# Side-chain swaps in a minibinder against a DsrE family protein

The target is a DsrE family protein, with this sequence: MEKRVFVKFVSEPRNDTLKSIVGLACAAQAIADGHRVSVFFAAAGTRLLDPGYIEELDAEMDSESKMVAGFMESLISSATLYCSFASVMATLGHSEGDGGLIVPDDQIEWSGPPGVIALATDSDVQLTY

Its site is mostly helical, a hydrophobic patch with polar residues around the edge. A 63-residue minibinder covers it, starting from this sequence: SNEILAKMTPKQLEFLKFVLEMLDPKVGLLSEDDFVEKMMDMGISEKNAKKYYEVYVDMYKSQ

In silico complex, binder last:
């Protein structure tokens, strides 16, 4: 039965790399199971939208398979993506229209705290990483 | 749907499967040696695998 799954990333991935990986894996598996998945990047979690950061994270893991990049690419193609515009500015120094994210600006919803609450109250399952 | 999994490499799929299994209560908490061995089989350095084990234990106990 299709569920609405809301996955929020808020933690600094470099500090808790395995936690971020688990979140990405769970989001991917939820999509594979046929659920409707919304992914929201806020606070330090917006680091996952930085292509250079992702490249460094995969290289630090010593994984040739580019695990983080591959999971992110899958989510970009299959999930509905959201980011906090204030968090993206604070952590990455980007605004909507700059084109600096791993995903085109028009393929992600530029949102904030009201949007987080709207998604949480409209979802069946909420996961935070 | 299987479309998202079809875009993953065999190594990425193997990693996805392990990450989901390691937190399964039916599997139980993995020992550091078993966790590190599996991580290294998937291309993660021993140093990083040991570092990740502490996070794994915390996540397992918090679920």
């Amino acid at each position: 039965m299709e569920k609405r799954v809301f996955v929020k990333f808020v933690s600094e991935p470099r500090n808790d790399t395995l936690k971020s990986i688990v979140g990405l894996a769970c989001a991917a598996q939820a999509i594979a199971d046929g659920h409707r998945v919304s992914v929201f990047f806020a606070a330090a979690g917006t680091r996952l939208l930085d292509p250079g950061y992702i490249e460094e994270l995969d290289a630090e893991m010593d994984s040739e398979s580019k695990m983080v990049a591959g999971f992110m690419e899958s989510l970009i193609s299959s999930a509905t993506l959201y980011c906090s515009f204030a968090s993206v500015m604070a952590t990455l120094g980007h605004s909507e229209g700059d084109g600096g994210l791993i995903v085109p600006d028009d393929q992600i919803e530029w949102s904030g705290p009201p949007g987080v609450i709207a998604l949480a109250t409209d979802s069946d399952v909420q996961l935070t990483y | 749907s299987n479309e998202i999994l079809a875009k993953m490499t065999p190594k990425q799929l193997e990693f996805l499967k392990f990450v989901l299994e390691m937190l399964d209560p039916k599997v139980g908490l993995l020992s550091e040696d078993d966790f590190v061995e599996k991580m290294m089989d998937m291309g993660i350095s021993e140093k990083n695998a040991k570092k990740y084990y502490e996070v794994y234990v915390d996540m397992y106990k918090s679920q």

Binder helix 2 lies across target Ile21, Val22, Ala25, Met67 and Phe71, while helix 4 sits against the area around target Leu18. None of these binders has been made or assayed, and every structure and outcome is computed. Each design carries one swap and is compared with the parent, the best design up to that point.

## Methionine 59 to glutamine

Binder Met59, on helix 4, rests against target Lys19 and Val22. With glutamine, predicted binding is much weaker, and the swap is dropped. The model cannot place this binder reliably, so we can only suspect that an amide is a poor substitute for methionine's nonpolar surface.

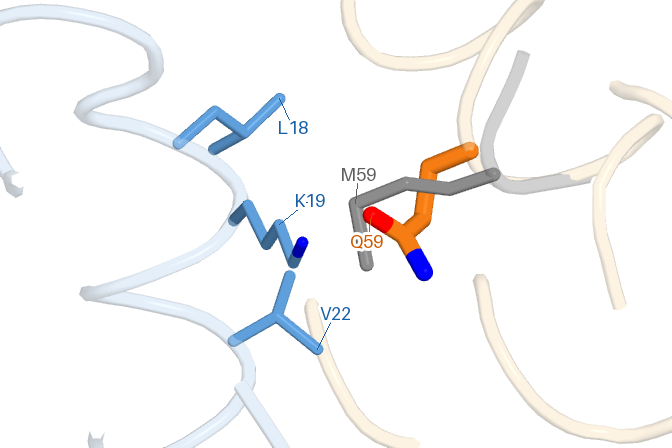
Methionine 59 (old side chain, gray) to glutamine (new, orange), with target Leu18, Lys19 and Val22 in blue. The close-ups each come from a single predicted structure, whose polar contacts are dashed; a bond that most other predictions lack is treated as absent in the text.

## Isoleucine 44 to methionine

Ile44 sits in a binder loop and touches target Met61. The swap is predicted to be strongly deleterious, so isoleucine stays. There is no trustworthy complex to inspect, but since both residues are hydrophobic, the loop may depend on isoleucine's branched shape.

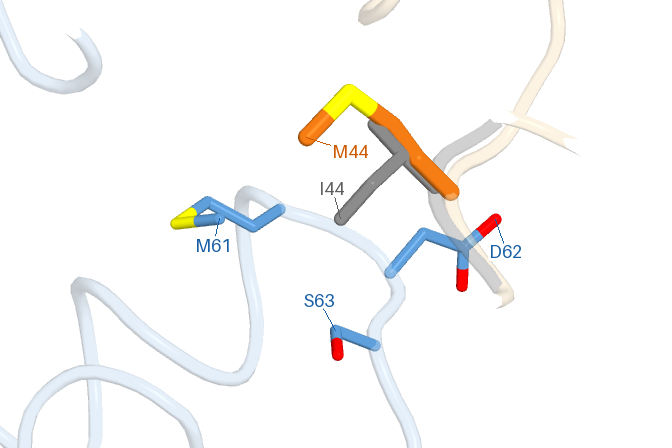
Isoleucine 44 to methionine, beside target Met61, Asp62 and Ser63.

## Leucine 20 to lysine

On binder helix 2, Leu20 contacts target Ala25, Cys26 and Gln29. Lysine is expected to enhance affinity greatly, and this design becomes the parent.

Lys20 keeps only the Gln29 contact. Elsewhere, binder Gln12 shifts its hydrogen bonding from the backbone of target Ser65 and Lys66 to that of Gly70. Binder Asn2 settles against target Ala32 and bonds to its backbone, while binder Ser1 releases target Ile31. Lysine may suit the polar edge near Gln29, though the benefit could also come from this wider adjustment.

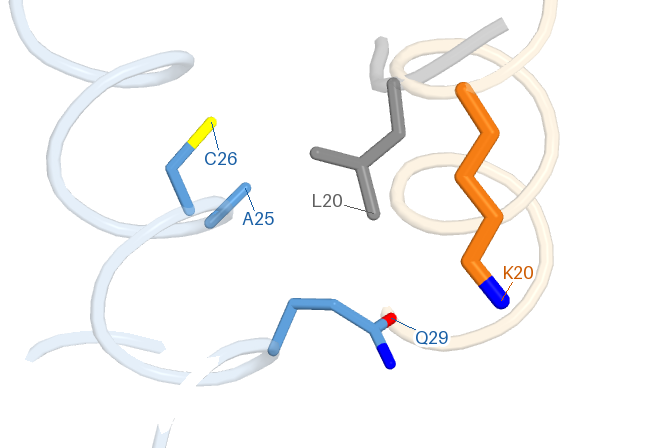
Leucine 20 to lysine, with target Ala25, Cys26 and Gln29.

## Tyrosine 52 to tryptophan

The ring of binder Tyr52, on helix 4, lies against target Thr17, Leu18 and Met61. The tryptophan design is inferior by the score and is set aside. It reaches the same residues, but binder Val55 loses touch with target Lys19, suggesting that the larger ring nudges the helix.

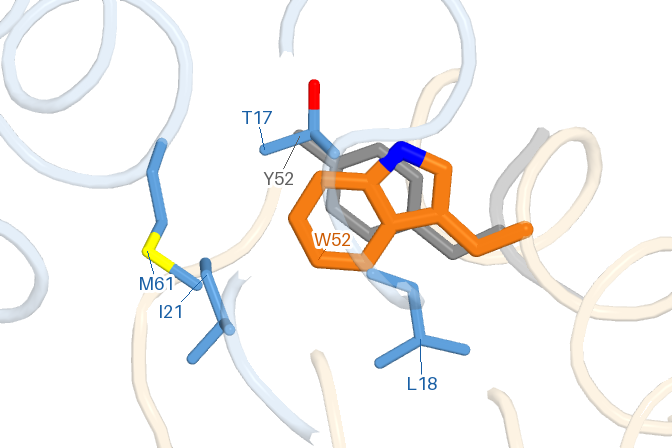
Tyrosine 52 to tryptophan, among target Thr17, Leu18, Ile21 and Met61.

## Lysine 50 to glutamate

Binder Lys50, also on helix 4, makes no lasting contact with the target. Reversing its charge is predicted to be neutral, and the parent stands. Glutamate finds no partner either, which probably explains the indifference, although binder Phe35 does come away from target Leu18.

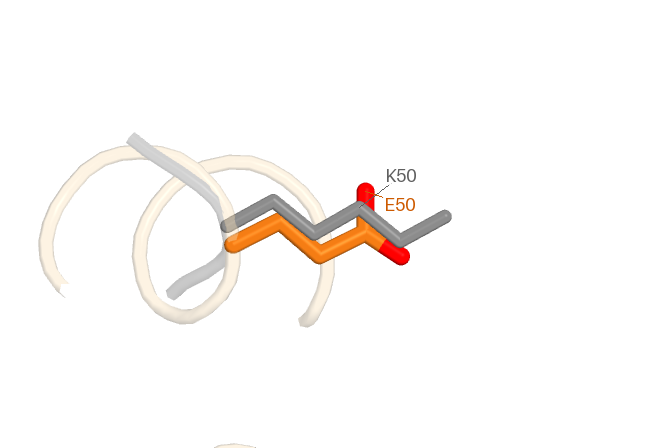
Lysine 50 to glutamate, with no target residue near enough to draw.

## Phenylalanine 15 to valine

Binder Phe15 reaches from helix 2 into the middle of the patch, meeting target Leu18, Ile21, Val22, Ala25, Met67 and Phe71. By the model, the valine design is far less likely to bind, so the ring stays. Valine reaches only Met67 and Phe71. Binder Val19 picks up target Ala25, but apparently cannot make up for the missing bulk.

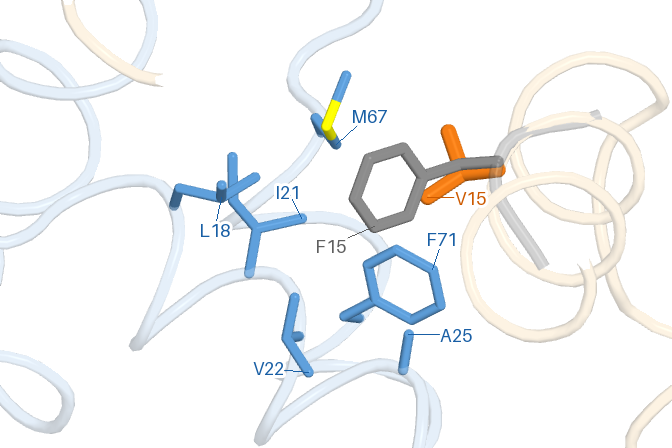
Phenylalanine 15 to valine, with target Leu18, Ile21, Val22, Ala25, Met67 and Phe71.

## Methionine 39 to tyrosine

Met39, on binder helix 3, only grazes target Leu18. Tyrosine is expected to reduce affinity sharply and is not kept. It makes fuller contact with Leu18, but binder Phe35 loses that same residue and binder Val55 loses target Lys19. The rigid ring probably gains its place by disturbing its neighbors.

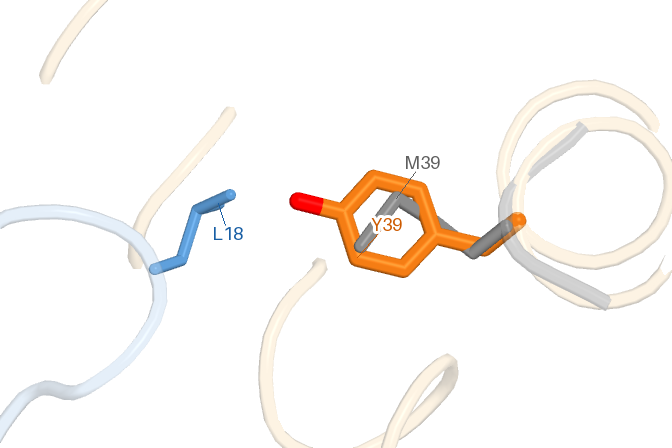
Methionine 39 to tyrosine, next to target Leu18.

## Methionine 8 to phenylalanine

From the loop between the binder's first two helices, Met8 leans on target Phe71. Predicted binding is much weaker with phenylalanine, and the parent is unchanged. The ring meets target Ala28 and Ser74 instead of Phe71, while binder Ile4 loses Ala28 and binder Asn2 loses target Ala32. It seems to intrude where helix 1 normally docks.

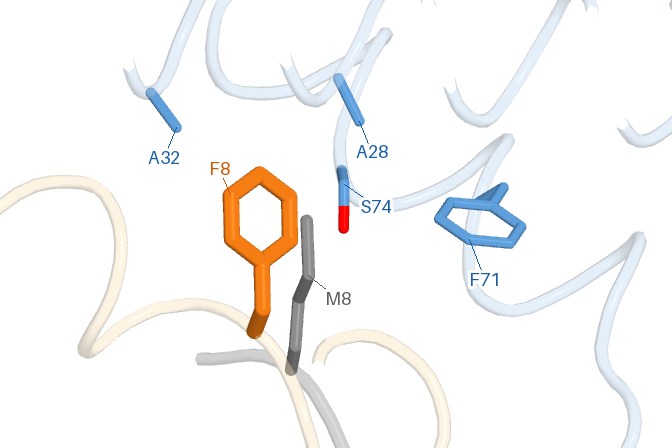
Methionine 8 to phenylalanine, with target Ala28, Ala32, Phe71 and Ser74.

## Methionine 59 to glutamine, revisited

The same swap now falls on the Lys20 parent, where binder Met59 covers target Leu18, Lys19 and Val22. The design is far inferior by the score and is discarded. This time there is a structure to read: glutamine leaves those partners and merely brushes target Asp16. That supports the idea that this position needs nonpolar packing.

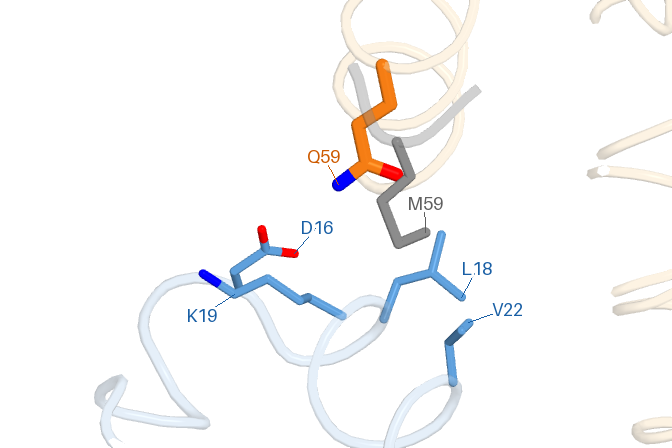
Methionine 59 to glutamine, with target Asp16, Leu18, Lys19 and Val22.

## Glutamine 12 to isoleucine

Binder Gln12, on helix 2, lies against target Gly70 and Phe71 and hydrogen-bonds to Ser74 and the Gly70 backbone. Isoleucine is predicted to be highly deleterious, so glutamine remains. The new side chain touches target Met67, Gly70 and Phe71 but cannot form hydrogen bonds, and binder Phe15 slips off target Val22 and Ala25. The amide may help hold the helix in register.

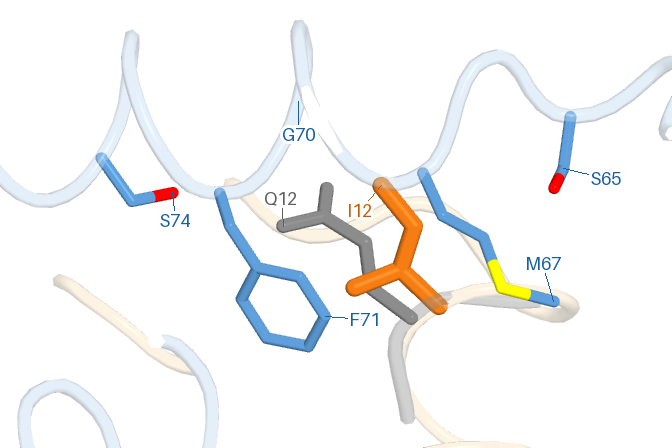
Glutamine 12 to isoleucine, with target Ser65, Met67, Gly70, Phe71 and Ser74.

## Lysine 20 to methionine

Binder Lys20 runs alongside target Gln29. Methionine, similarly flexible but uncharged, makes the design less likely to bind, by the model, and lysine is retained. Met20 adds target Cys26, yet the bonds from binder Asn2 and Gln12 to the backbone of target Ala32 and Gly70 disappear. Leucine also touches Cys26 and lacks those bonds, so a hydrophobic residue here may seat the binder less favorably.

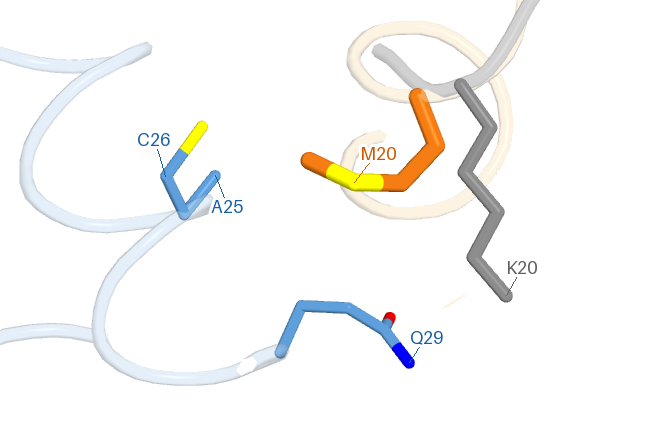
Lysine 20 to methionine, near target Ala25, Cys26 and Gln29.

## Leucine 13 to lysine

Although it belongs to helix 2, binder Leu13 has no persistent target partner. Lysine is expected to reduce affinity and is not carried forward. It also stays clear of the target, and the contacts offer no explanation. Leucine might support the binder's own fold.

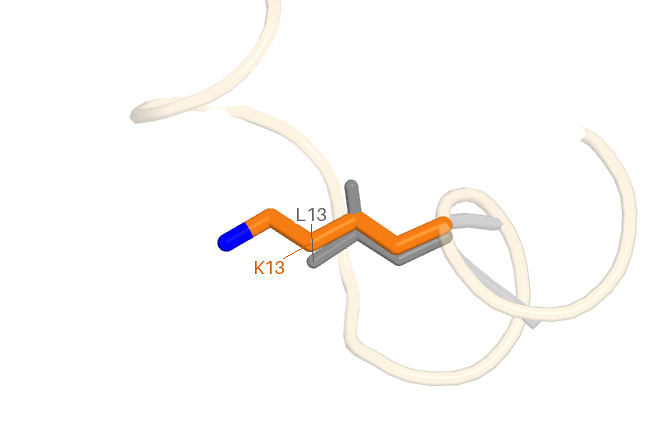
Leucine 13 to lysine, with no target residue close enough to show.

## Valine 55 to serine

Binder Val55, on helix 4, touches target Leu18 and Lys19. Predicted binding is stronger with serine, and this design, which also carries Lys20, becomes the parent. Ser55 gives up Lys19, keeps Leu18 and forms a hydrogen bond to target Asp16. A small hydroxyl side chain is a natural partner for a carboxylate, and that pairing is the likely source of the gain.

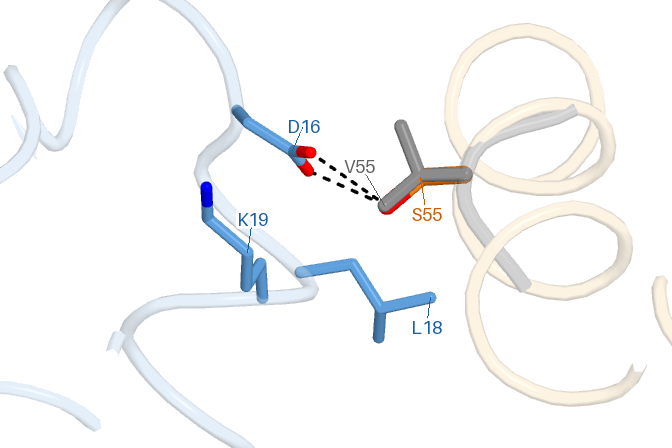
Valine 55 to serine, with target Asp16, Leu18 and Lys19.

## Tyrosine 52 to phenylalanine

In this parent, binder Tyr52 contacts target Thr17 and Leu18. Removing its hydroxyl leaves predicted binding about the same, and tyrosine stays. Phenylalanine holds both partners and adds target Glu60 and Met61, while binder Lys51 forms a salt bridge with Glu60. The hydroxyl looks dispensable, and the added contacts bring no clear net benefit.

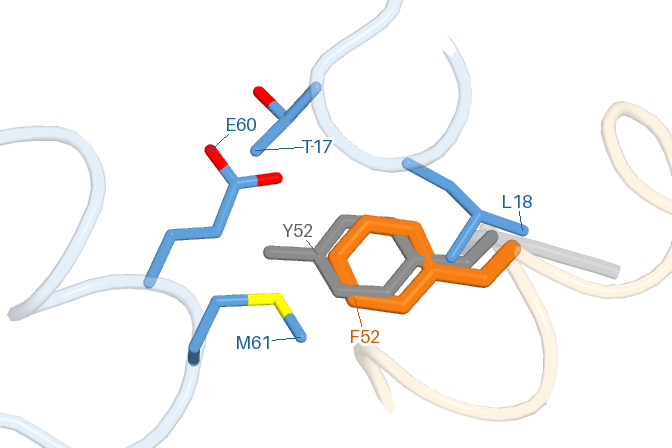
Tyrosine 52 to phenylalanine, with target Thr17, Leu18, Glu60 and Met61.

## Tyrosine 52 to leucine

Here a branched aliphatic side chain replaces the binder ring that lies on target Thr17 and Leu18. The swap is predicted to be deleterious and is dropped. Leucine touches the same residues, so the difference may lie in how closely it fits. Taken with tryptophan and phenylalanine, it suggests a preference for one flat, six-membered ring.

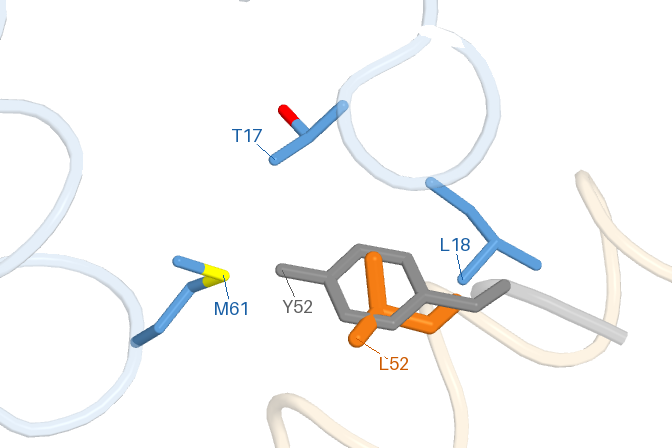
Tyrosine 52 to leucine, beside target Thr17, Leu18 and Met61.

## Asparagine 48 to tyrosine

Binder Asn48, early in helix 4, hydrogen-bonds to the backbone of target Glu60 and Met61. By the score, the tyrosine design is roughly level with the parent and does not replace it. Tyr48 trades those bonds for packing against Glu60, and binder Tyr52 now touches and hydrogen-bonds to that glutamate. The gains and losses plausibly cancel.

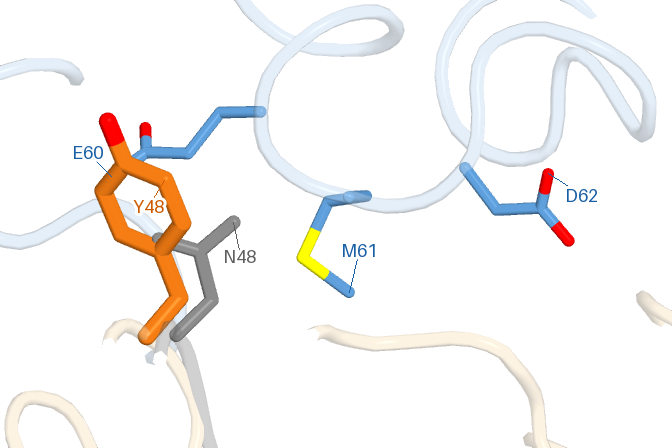
Asparagine 48 to tyrosine, with target Glu60, Met61 and Asp62.

## Glutamine 12 to valine

Binder Gln12 still sits against target Phe71, bonded to Ser74 and the Gly70 backbone. Valine is expected to reduce affinity greatly, and glutamine is kept. Val12 contacts target Met67 and Phe71 without those bonds. Binder Ile4 loses target Ala28 and Ser74, and binder Met8 loses Phe71, while binder Lys51 and Tyr52 engage target Glu60. As with isoleucine, the missing amide is a likely cause, though beta-branching in a helix could also contribute.

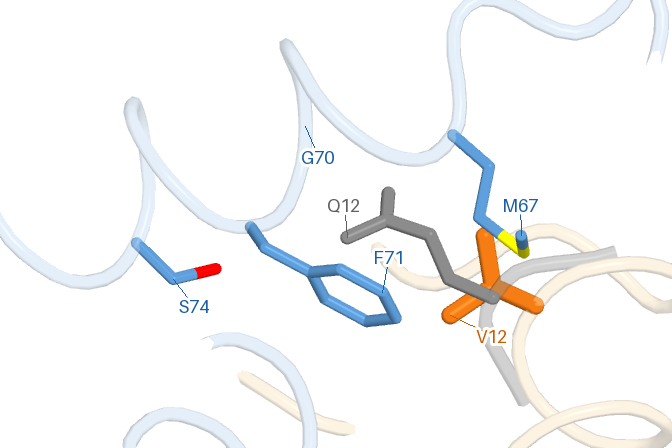
Glutamine 12 to valine, with target Met67, Gly70, Phe71 and Ser74.

## The final design and what the target wants

The best design overall combines leucine 20 to lysine with valine 55 to serine. Its predicted binding is much stronger than that of the starting design, and its interface is modelled with confidence.

Its sequence is: SNEILAKMTPKQLEFLKFVKEMLDPKVGLLSEDDFVEKMMDMGISEKNAKKYYESYVDMYKSQ

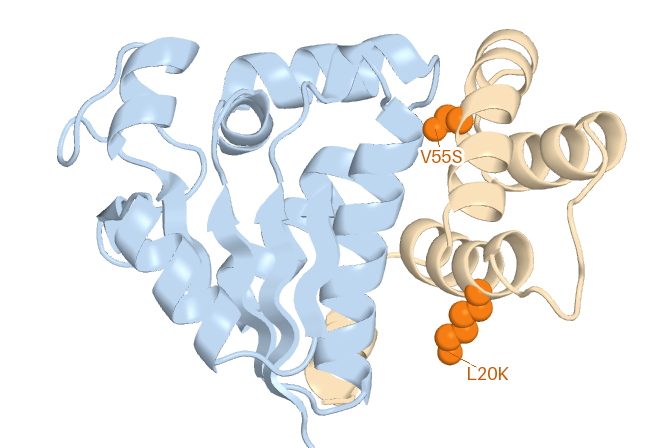
The whole final complex, with the target pale blue, the binder pale orange, and binder Lys20 and Ser55 as orange spheres.

The predictions favor a well-fitted hydrophobic center. On the binder, that means a large ring at position 15 over the central patch, a flexible methionine at 8 against target Phe71, and another at 59 across target Leu18, Lys19 and Val22. Binder position 52 does best with tyrosine or phenylalanine, and position 44 prefers isoleucine to methionine.

Around that center, they favor polar side chains on the binder: glutamine at 12 for target Gly70 and Ser74, lysine at 20 beside target Gln29, and serine at 55 for target Asp16. Tyrosine at binder position 48 and glutamate at 50 are each tolerated.

They disfavor hydrophobic replacements at binder positions 12 and 20, a small residue at 15, an amide at 59, added ring bulk at 8, 39 or 52, leucine at 52, and lysine at 13. An extra contact is no guarantee of stronger predicted binding, especially when neighboring residues lose theirs.